# Swapping side chains on a nanobody against hydroxyisourate hydrolase

The surface this nanobody covers on hydroxyisourate hydrolase, from Pseudomonadota, is a patch of β-strands and the loops beside them. Small hydrophobic side chains lie there among histidines and charged residues.

Target sequence: MPGISVHVVDVSRGLPARGMRVEVTRIEPDGTRRRVGGGEIGDGGLLDDGALGRGDGVIAGLYEVELAVGDWFRAQGVDVGQPAFQESIVYRFGHAVPAEHVHLPIKLSPWGVSVWRGH

Starting nanobody: QVQLQESGGGLVQAGGSLRLSCTTSGLTFSNSIASWFRQAPGEEREFVGAIGVSGDFTDYADSVKGRFTISRDNAKNTFYLQMNSLKTEDTAVYYCAALDLDRFYDSSDDWYWGQGTQVTVSS

Co-folded model of the target and the binder:
């Protein structure tokens, strides 16, 4: 089913970002923010939200994914400071065609992030 | 065609040791995250551990930390699970898995999986 999926890997250590907190919100035209999904990144690096992946609550609009990167690296024992340079990553994207799945592969390190639209 | 094949499973007494191997082909193993999972009958698949592309970093489930060690040999496209101080609770089918970072945005983000190898720990 078409929906939104998020896959996060820590390329500084070459590991899935297992346990990272993620929130997905929709930005309404009036600026109102509505949570549409989220949770933790699972064992394989995929956001553990089956409902979001199946498209529950997904309509055409603007979305943000927010990744709790600083908390996660500190929990991994990586000294990223407080606040970290990348304390959180917010990526805003458009989803114009709800029948098409949006997949977001995300590679990140303490100092950088790469996001693409996947399949 | 990507293939992962486990070997080294078998029957072992509690307190014993066993070494599993996973041979890979058809992917860029030197730029792949390598992981072990396990599944007991009627249970969900459980994360055991992962080793980063260089081999410098590992992550383990709490239940196996200190007893299991993952290693890799990129020249042989192979990674391993050394299991020490085995307990009956470690009885499961063990699966190797790899995520090829060179293919991360070409198609699916799916892990490639082996067929599984049975490990049985008897008391």
């Amino acid at each position: 089913m078409p929906g939104i999926s998020v896959h996060v890997v820590d390329v500084s250590r070459g590991l899935p970002a297992r346990g990272m907190r993620v929130e997905v919100t929709r930005i309404e035209p009036d600026g109102t923010r509505r949570r549409v999904g989220g949770g933790e990144i699972g064992d394989g690096g995929l956001l553990d939200d089956g409902a979001l992946g199946r498209g529950d609550g997904v309509i055409a609009g603007l979305y943000e994914v927010e990744l709790a990167v600083g908390d996660w690296f500190r929990a991994q024992g990586v000294d990223v400071g407080q606040p970290a340079f990348q304390e959180s990553i917010v990526y805003r994207f458009g989803h114009a065609v709800p029948a098409e799945h949006v997949h977001l592969p995300i590679k990140l390190s303490p100092w950088g992030v790469s996001v693409w639209r996947g399949h | 065609q990507v293939q992962l094949q486990e070997s080294g499973g078998g029957l072992v007494q509690a307190g014993g040791s066993l070494r599993l191997s996973c041979t890979t082909s058809g992917l860029t193993f030197s730029n792949s995250i390598a992981s072990w999972f396990r599944q007991a009958p009627g249970e969900e698949r459980e994360f055991v551990g992962a080793i980063g592309v260089s081999g410098d970093f590992t992550d383990y489930a709490d239940s196996v930390k200190g007893r299991f060690t993952i290693s890799r040999d990129n020249a042989k496209n192979t990674f391993y699970l050394q299991m020490n101080s085995l307990k009956t609770e470690d009885t499961a089918v063990y699966y190797c898995a790899a995520l090829d970072l060179d293919r991360f945005y070409d198609s699916s983000d799916d892990w490639y999986w082996g067929q599984g190898t049975q490990v049985t720990v008897s008391s």

All structures and binding outcomes here are computed predictions, and none is an assay measurement. Numbering runs sequentially along each chain rather than by an antibody scheme. Each design makes one swap in the nanobody and is compared with the working design, the best so far.

## Y105H

Y105, in the binder's CDR3 loop, rests against target K107 and W116. Swap in histidine and the binder is predicted to bind much like the working design, which stays as it is. H105 only grazes target P105, so the tyrosine's contacts seem dispensable.

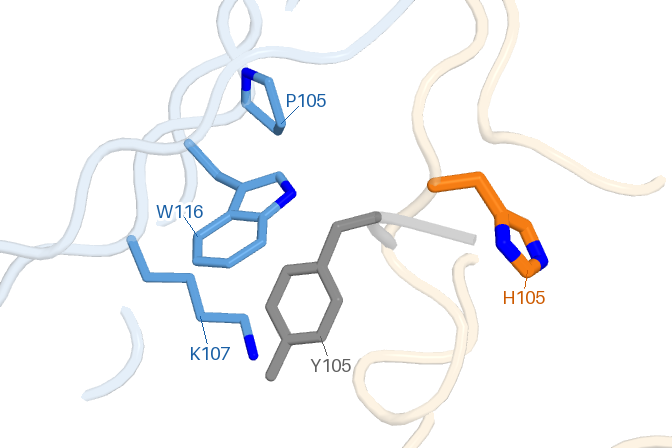
Y105H beside target P105, K107 and W116, with the old side chain gray, the new one orange and target residues blue. The close-ups each come from a single predicted structure, whose polar contacts are dashed; the text counts only contacts that most of the models share.

## F57M

F57, in CDR2, lies against target R13. With methionine here, predicted affinity worsens, and the binder has no reliable modelled placement. A flat ring can stack on an arginine, which a flexible methionine may do less well.

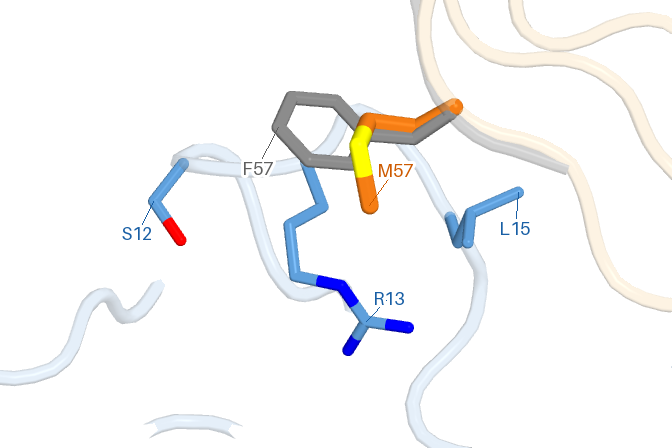
F57M with target S12, R13 and L15.

## L99D

L99, in CDR3, touches target H7. The L99D variant is a weaker predicted binder than the working design. Its pose is too uncertain to interpret, but bringing a charge into a largely nonpolar contact is plausibly costly.

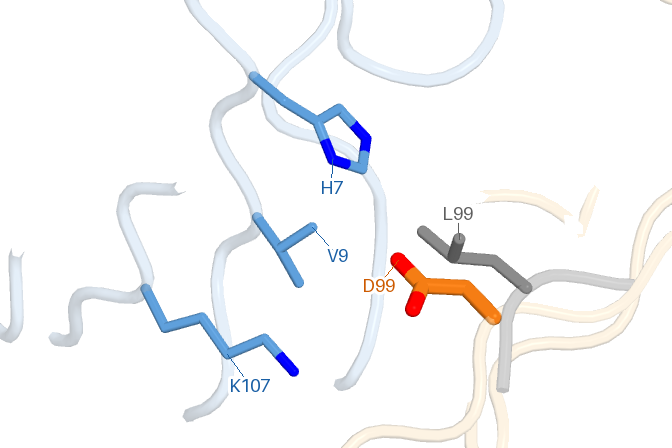
L99D with target H7, V9 and K107.

## S108P

S108, in CDR3, makes no lasting contact with the target. Predicted binding by the S108P variant surpasses that of the working design, and the swap is carried forward. P108 sits against target H103. That contact may help, as may proline's restriction of the backbone.

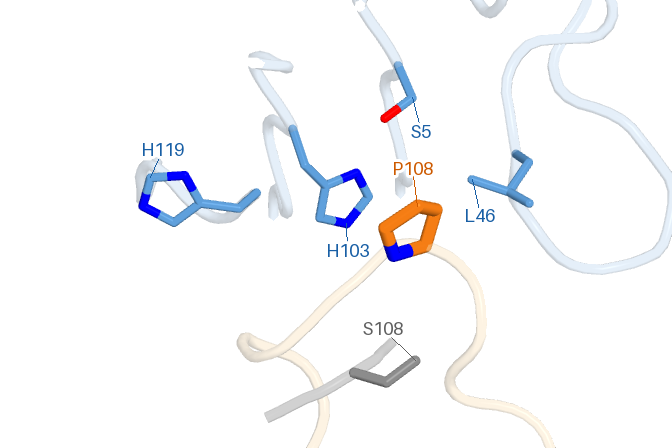
S108P with target S5, L46, H103 and H119, the old binder overlaid on the new pose.

## F104N

F104, in CDR3, nestles among target H7, V9, P105, I106 and K107. Swap in asparagine and the binder ends up weaker in the prediction. N104 only brushes the site, and a new contact between binder D110 and target H7 does not compensate. The small polar amide probably leaves a hydrophobic space unfilled.

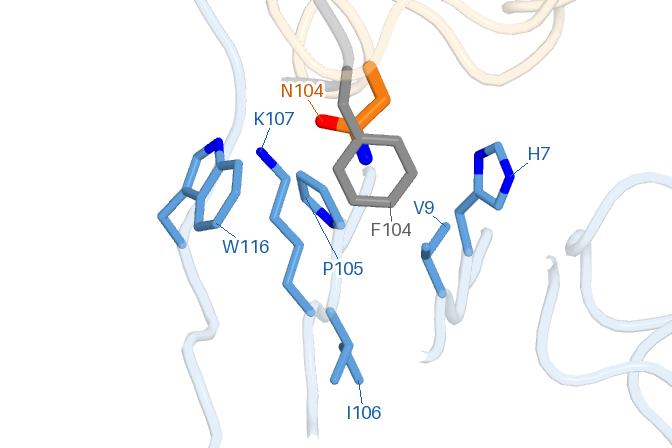
F104N with target H7, V9, P105, I106, K107 and W116.

## Y105G

Binder Y105 now contacts target P105, K107 and W116, hydrogen bonding to K107. With glycine, predicted affinity improves, and this becomes the working design.

G105 forms a backbone-to-backbone hydrogen bond with target H119. Binder F104 reaches target W116, while binder D110 meets target H7 and hydrogen bonds to target H103. Contacts from binder F37 to target D43 and binder P108 to target H103 drop away. Since histidine gave no predicted gain, glycine's small size or backbone freedom may be what lets the loop resettle.

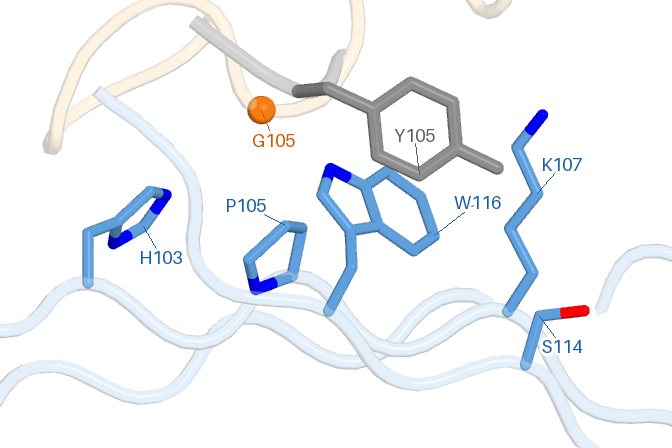
Y105G with target H103, P105, K107, S114 and W116.

## F57Y

Binder F57 lies against target R13 and L15 at this stage. The F57Y variant is an equivalent binder in the prediction and is not kept. Tyrosine preserves both contacts, which, beside the methionine result, suggests that the ring is what counts.

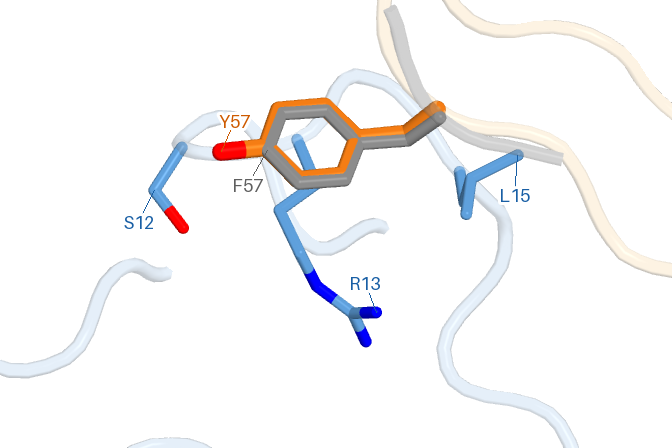
F57Y with target S12, R13 and L15.

## V53P

V53, in CDR2, only skims target R13 and G14. Predicted binding by the V53P variant exceeds that of the working design, so proline is adopted. P53 settles onto target G14, and binder D59 gains contact with target L15. Glycine leaves its backbone exposed, and the compact proline ring probably fits closely over it.

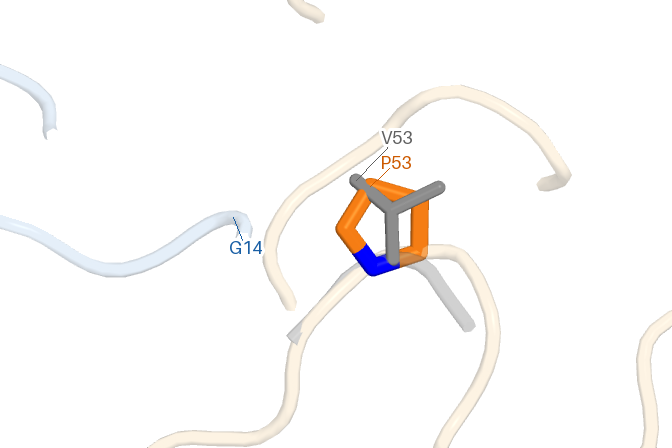
V53P with target G14.

## P108N

Binder P108 is again in contact with target H103. Swap in asparagine and predicted binding is about the same, so proline stays. N108 lightly touches target S5, L46, H101, H103 and H119. Proline's own contact therefore seems inessential in this design.

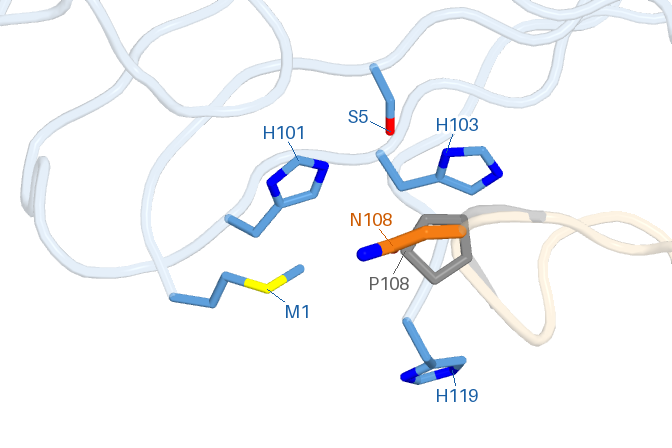
P108N with target M1, S5, H101, H103 and H119.

## D59H

D59, in CDR2, touches target L15 and forms a salt bridge with target R18. With histidine, predicted affinity falls. H59 keeps the L15 contact and binder L99 moves against target H7, but the salt bridge is gone. Losing the negative charge opposite the arginine is the likely cost.

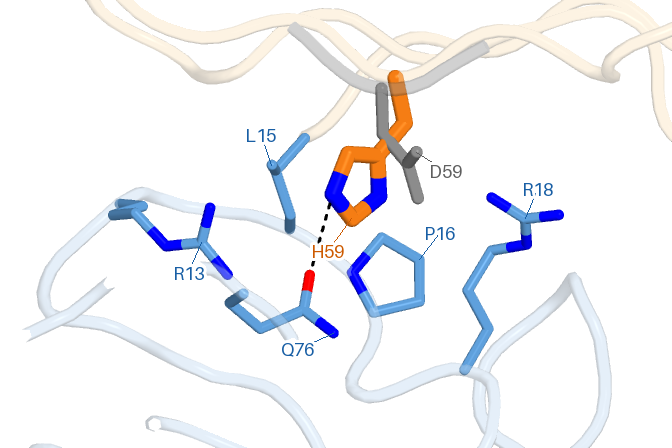
D59H with target R13, L15, P16, R18 and Q76.

## L99F

Binder L99 now only grazes target H7 and V9. Set against the working design, the L99F variant is predicted to bind more weakly. F99 presses on both residues, but binder I33 loses target V9 and binder G105 loses its bond to target H119. The bigger ring may displace its neighbors, so closer contact at one position need not help the whole interface.

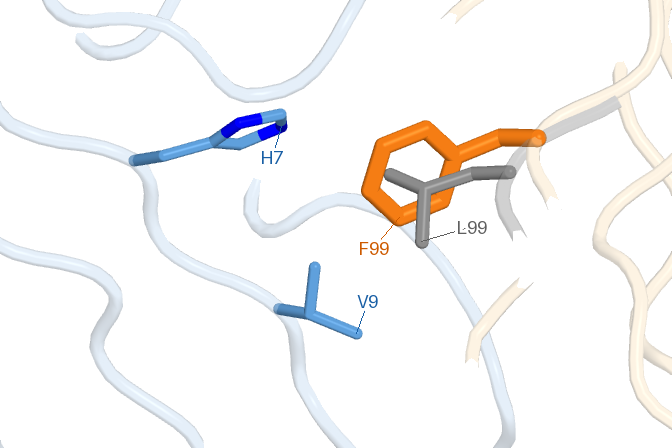
L99F with target H7 and V9.

## D106E

D106, in CDR3, makes only faint contact with target H119. Predicted binding by the D106E variant resembles that of the working design, and aspartate stays. The longer side chain has the same charge and the same faint contact, apparently finding no new partner.

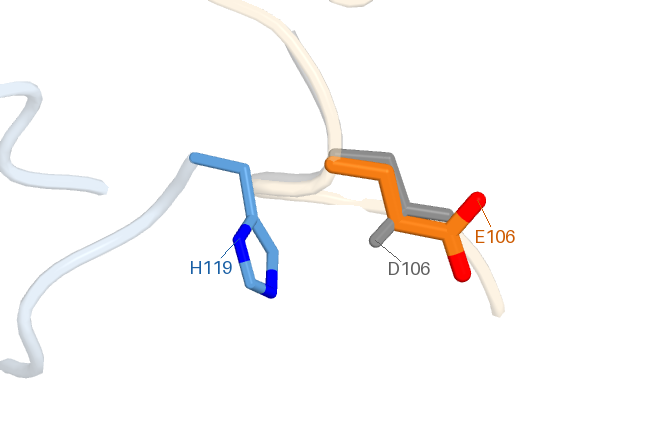
D106E with target H119.

## P108Y

Binder P108 rests on target H103. Swap in tyrosine and the binder is expected to bind just like the working design, which keeps its proline. Y108 brushes target S5, H7, L46, H103 and H119. Very different side chains seem to be tolerated here, and the contacts do not fully explain proline's earlier advantage over serine.

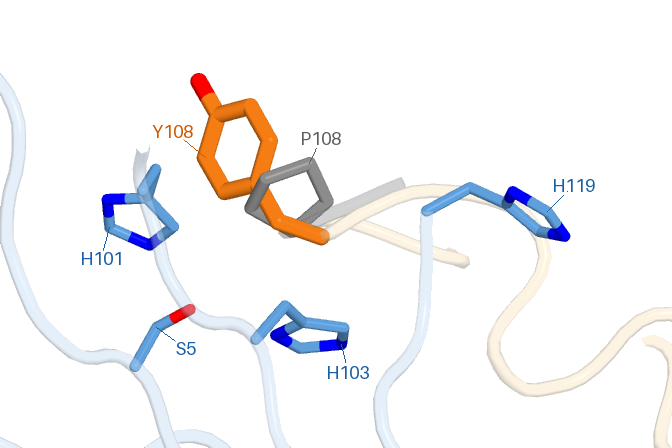
P108Y with target S5, H101, H103 and H119.

## F57Y alongside P53

With P53 now in the binder, F57 lies against target R13. When tyrosine replaces it, predicted affinity is maintained, and phenylalanine stays. Y57 contacts target R13 and L15, but neither the added contact nor the hydroxyl seems to contribute much.

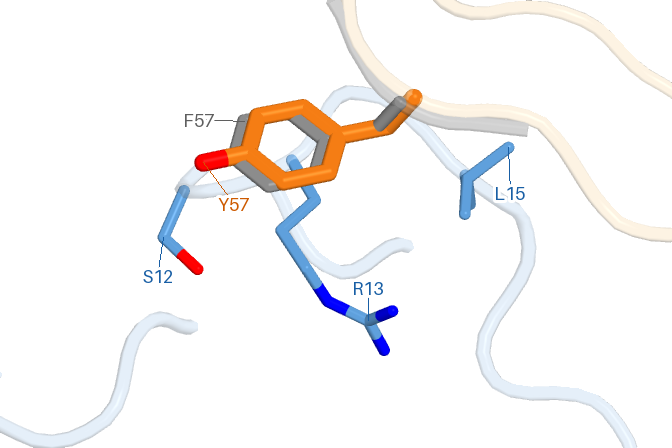
F57Y with target S12, R13 and L15.

## S107T

S107, in CDR3, makes a backbone hydrogen bond with target H103. The S107T variant is predicted to be an equivalent binder and is set aside. T107 retains the bond, as one might expect when a backbone interaction is involved and the side chain gains only a methyl group.

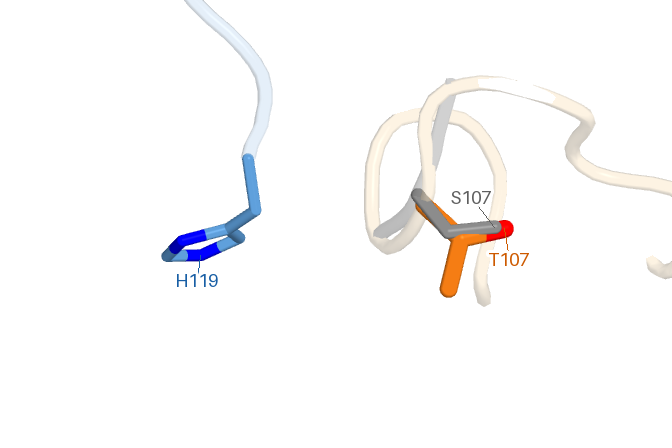
S107T with target H119.

## D110E

D110, in CDR3, touches target H7 and hydrogen bonds to it. Predicted binding by the D110E variant matches that of the working design, which is unchanged. E110 still touches H7 but hydrogen bonds to target H103 instead, apparently an even trade between histidines.

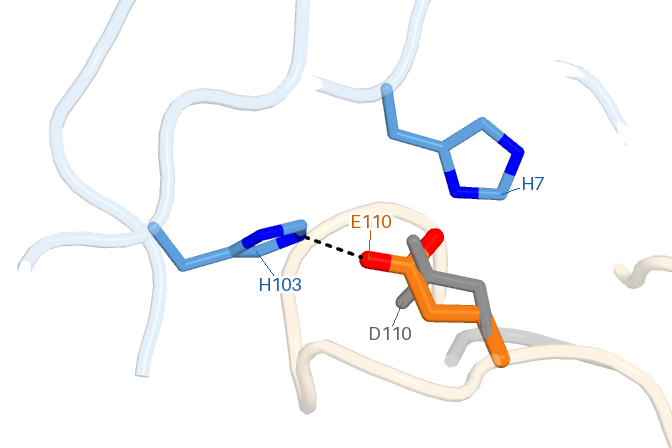
D110E with target H7 and H103.

## I51G

I51, in CDR2, only skims target G14 and L15. Swap in glycine and predicted binding stays about level, so isoleucine remains. G51 is similarly marginal, suggesting that this side chain adds little to the interface.

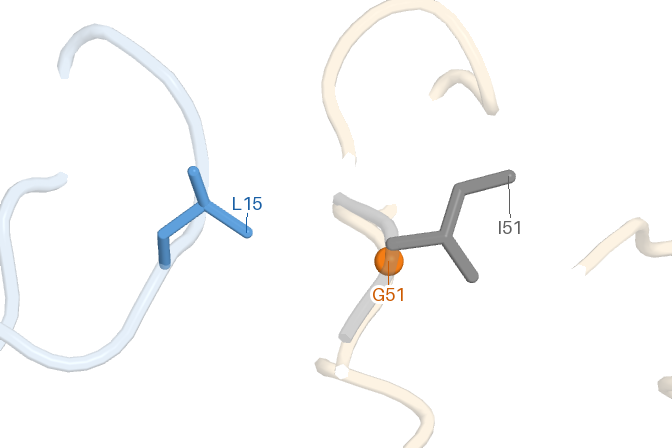
I51G with target L15.

## The final design

The best design carries S108P, Y105G and V53P. It is predicted to bind far better than the starting nanobody, and its interface is modelled with confidence.

Final nanobody: QVQLQESGGGLVQAGGSLRLSCTTSGLTFSNSIASWFRQAPGEEREFVGAIGPSGDFTDYADSVKGRFTISRDNAKNTFYLQMNSLKTEDTAVYYCAALDLDRFGDSPDDWYWGQGTQVTVSS

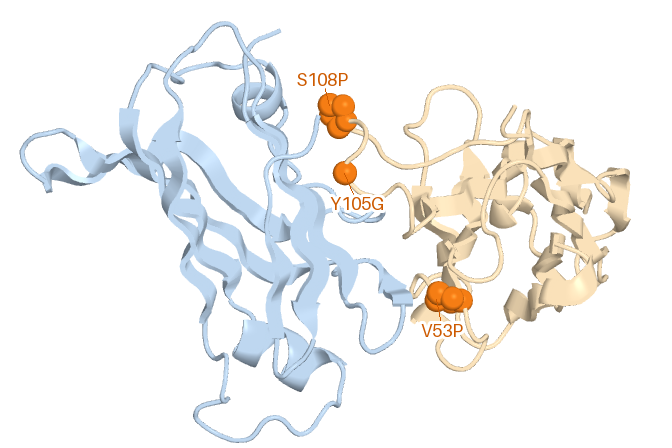
The final complex, with the target pale blue, the binder pale orange and side chains that differ from the start as orange spheres.

## What this target wants from a binder

The predictions favor a large hydrophobic ring at binder position 104, set among target H7, V9, P105, I106, K107 and W116. Next to it they favor glycine at 105, whose backbone bonds to target H119. Binder S107, P108 and D110 engage the target's H103 and H7. Threonine serves equally at 107, asparagine or tyrosine at 108, and glutamate at 110.

In the binder's CDR2, the predictions favor proline at 53 over target G14, phenylalanine or tyrosine at 57 against target R13, and aspartate at 59 paired with target R18.

Binder I33 covers target V9 and G14 through P16, framework F47 meets target R18 and D43, and binder W111 lies on target P16 and G44, hydrogen bonding to the G44 backbone. These positions go untested, so the case for keeping them rests on modelled contacts alone.

The predictions argue against a small polar residue at binder position 104, losing the ring at 57 or the acid at 59, and replacing the leucine at 99 with either an acid or a bulkier ring.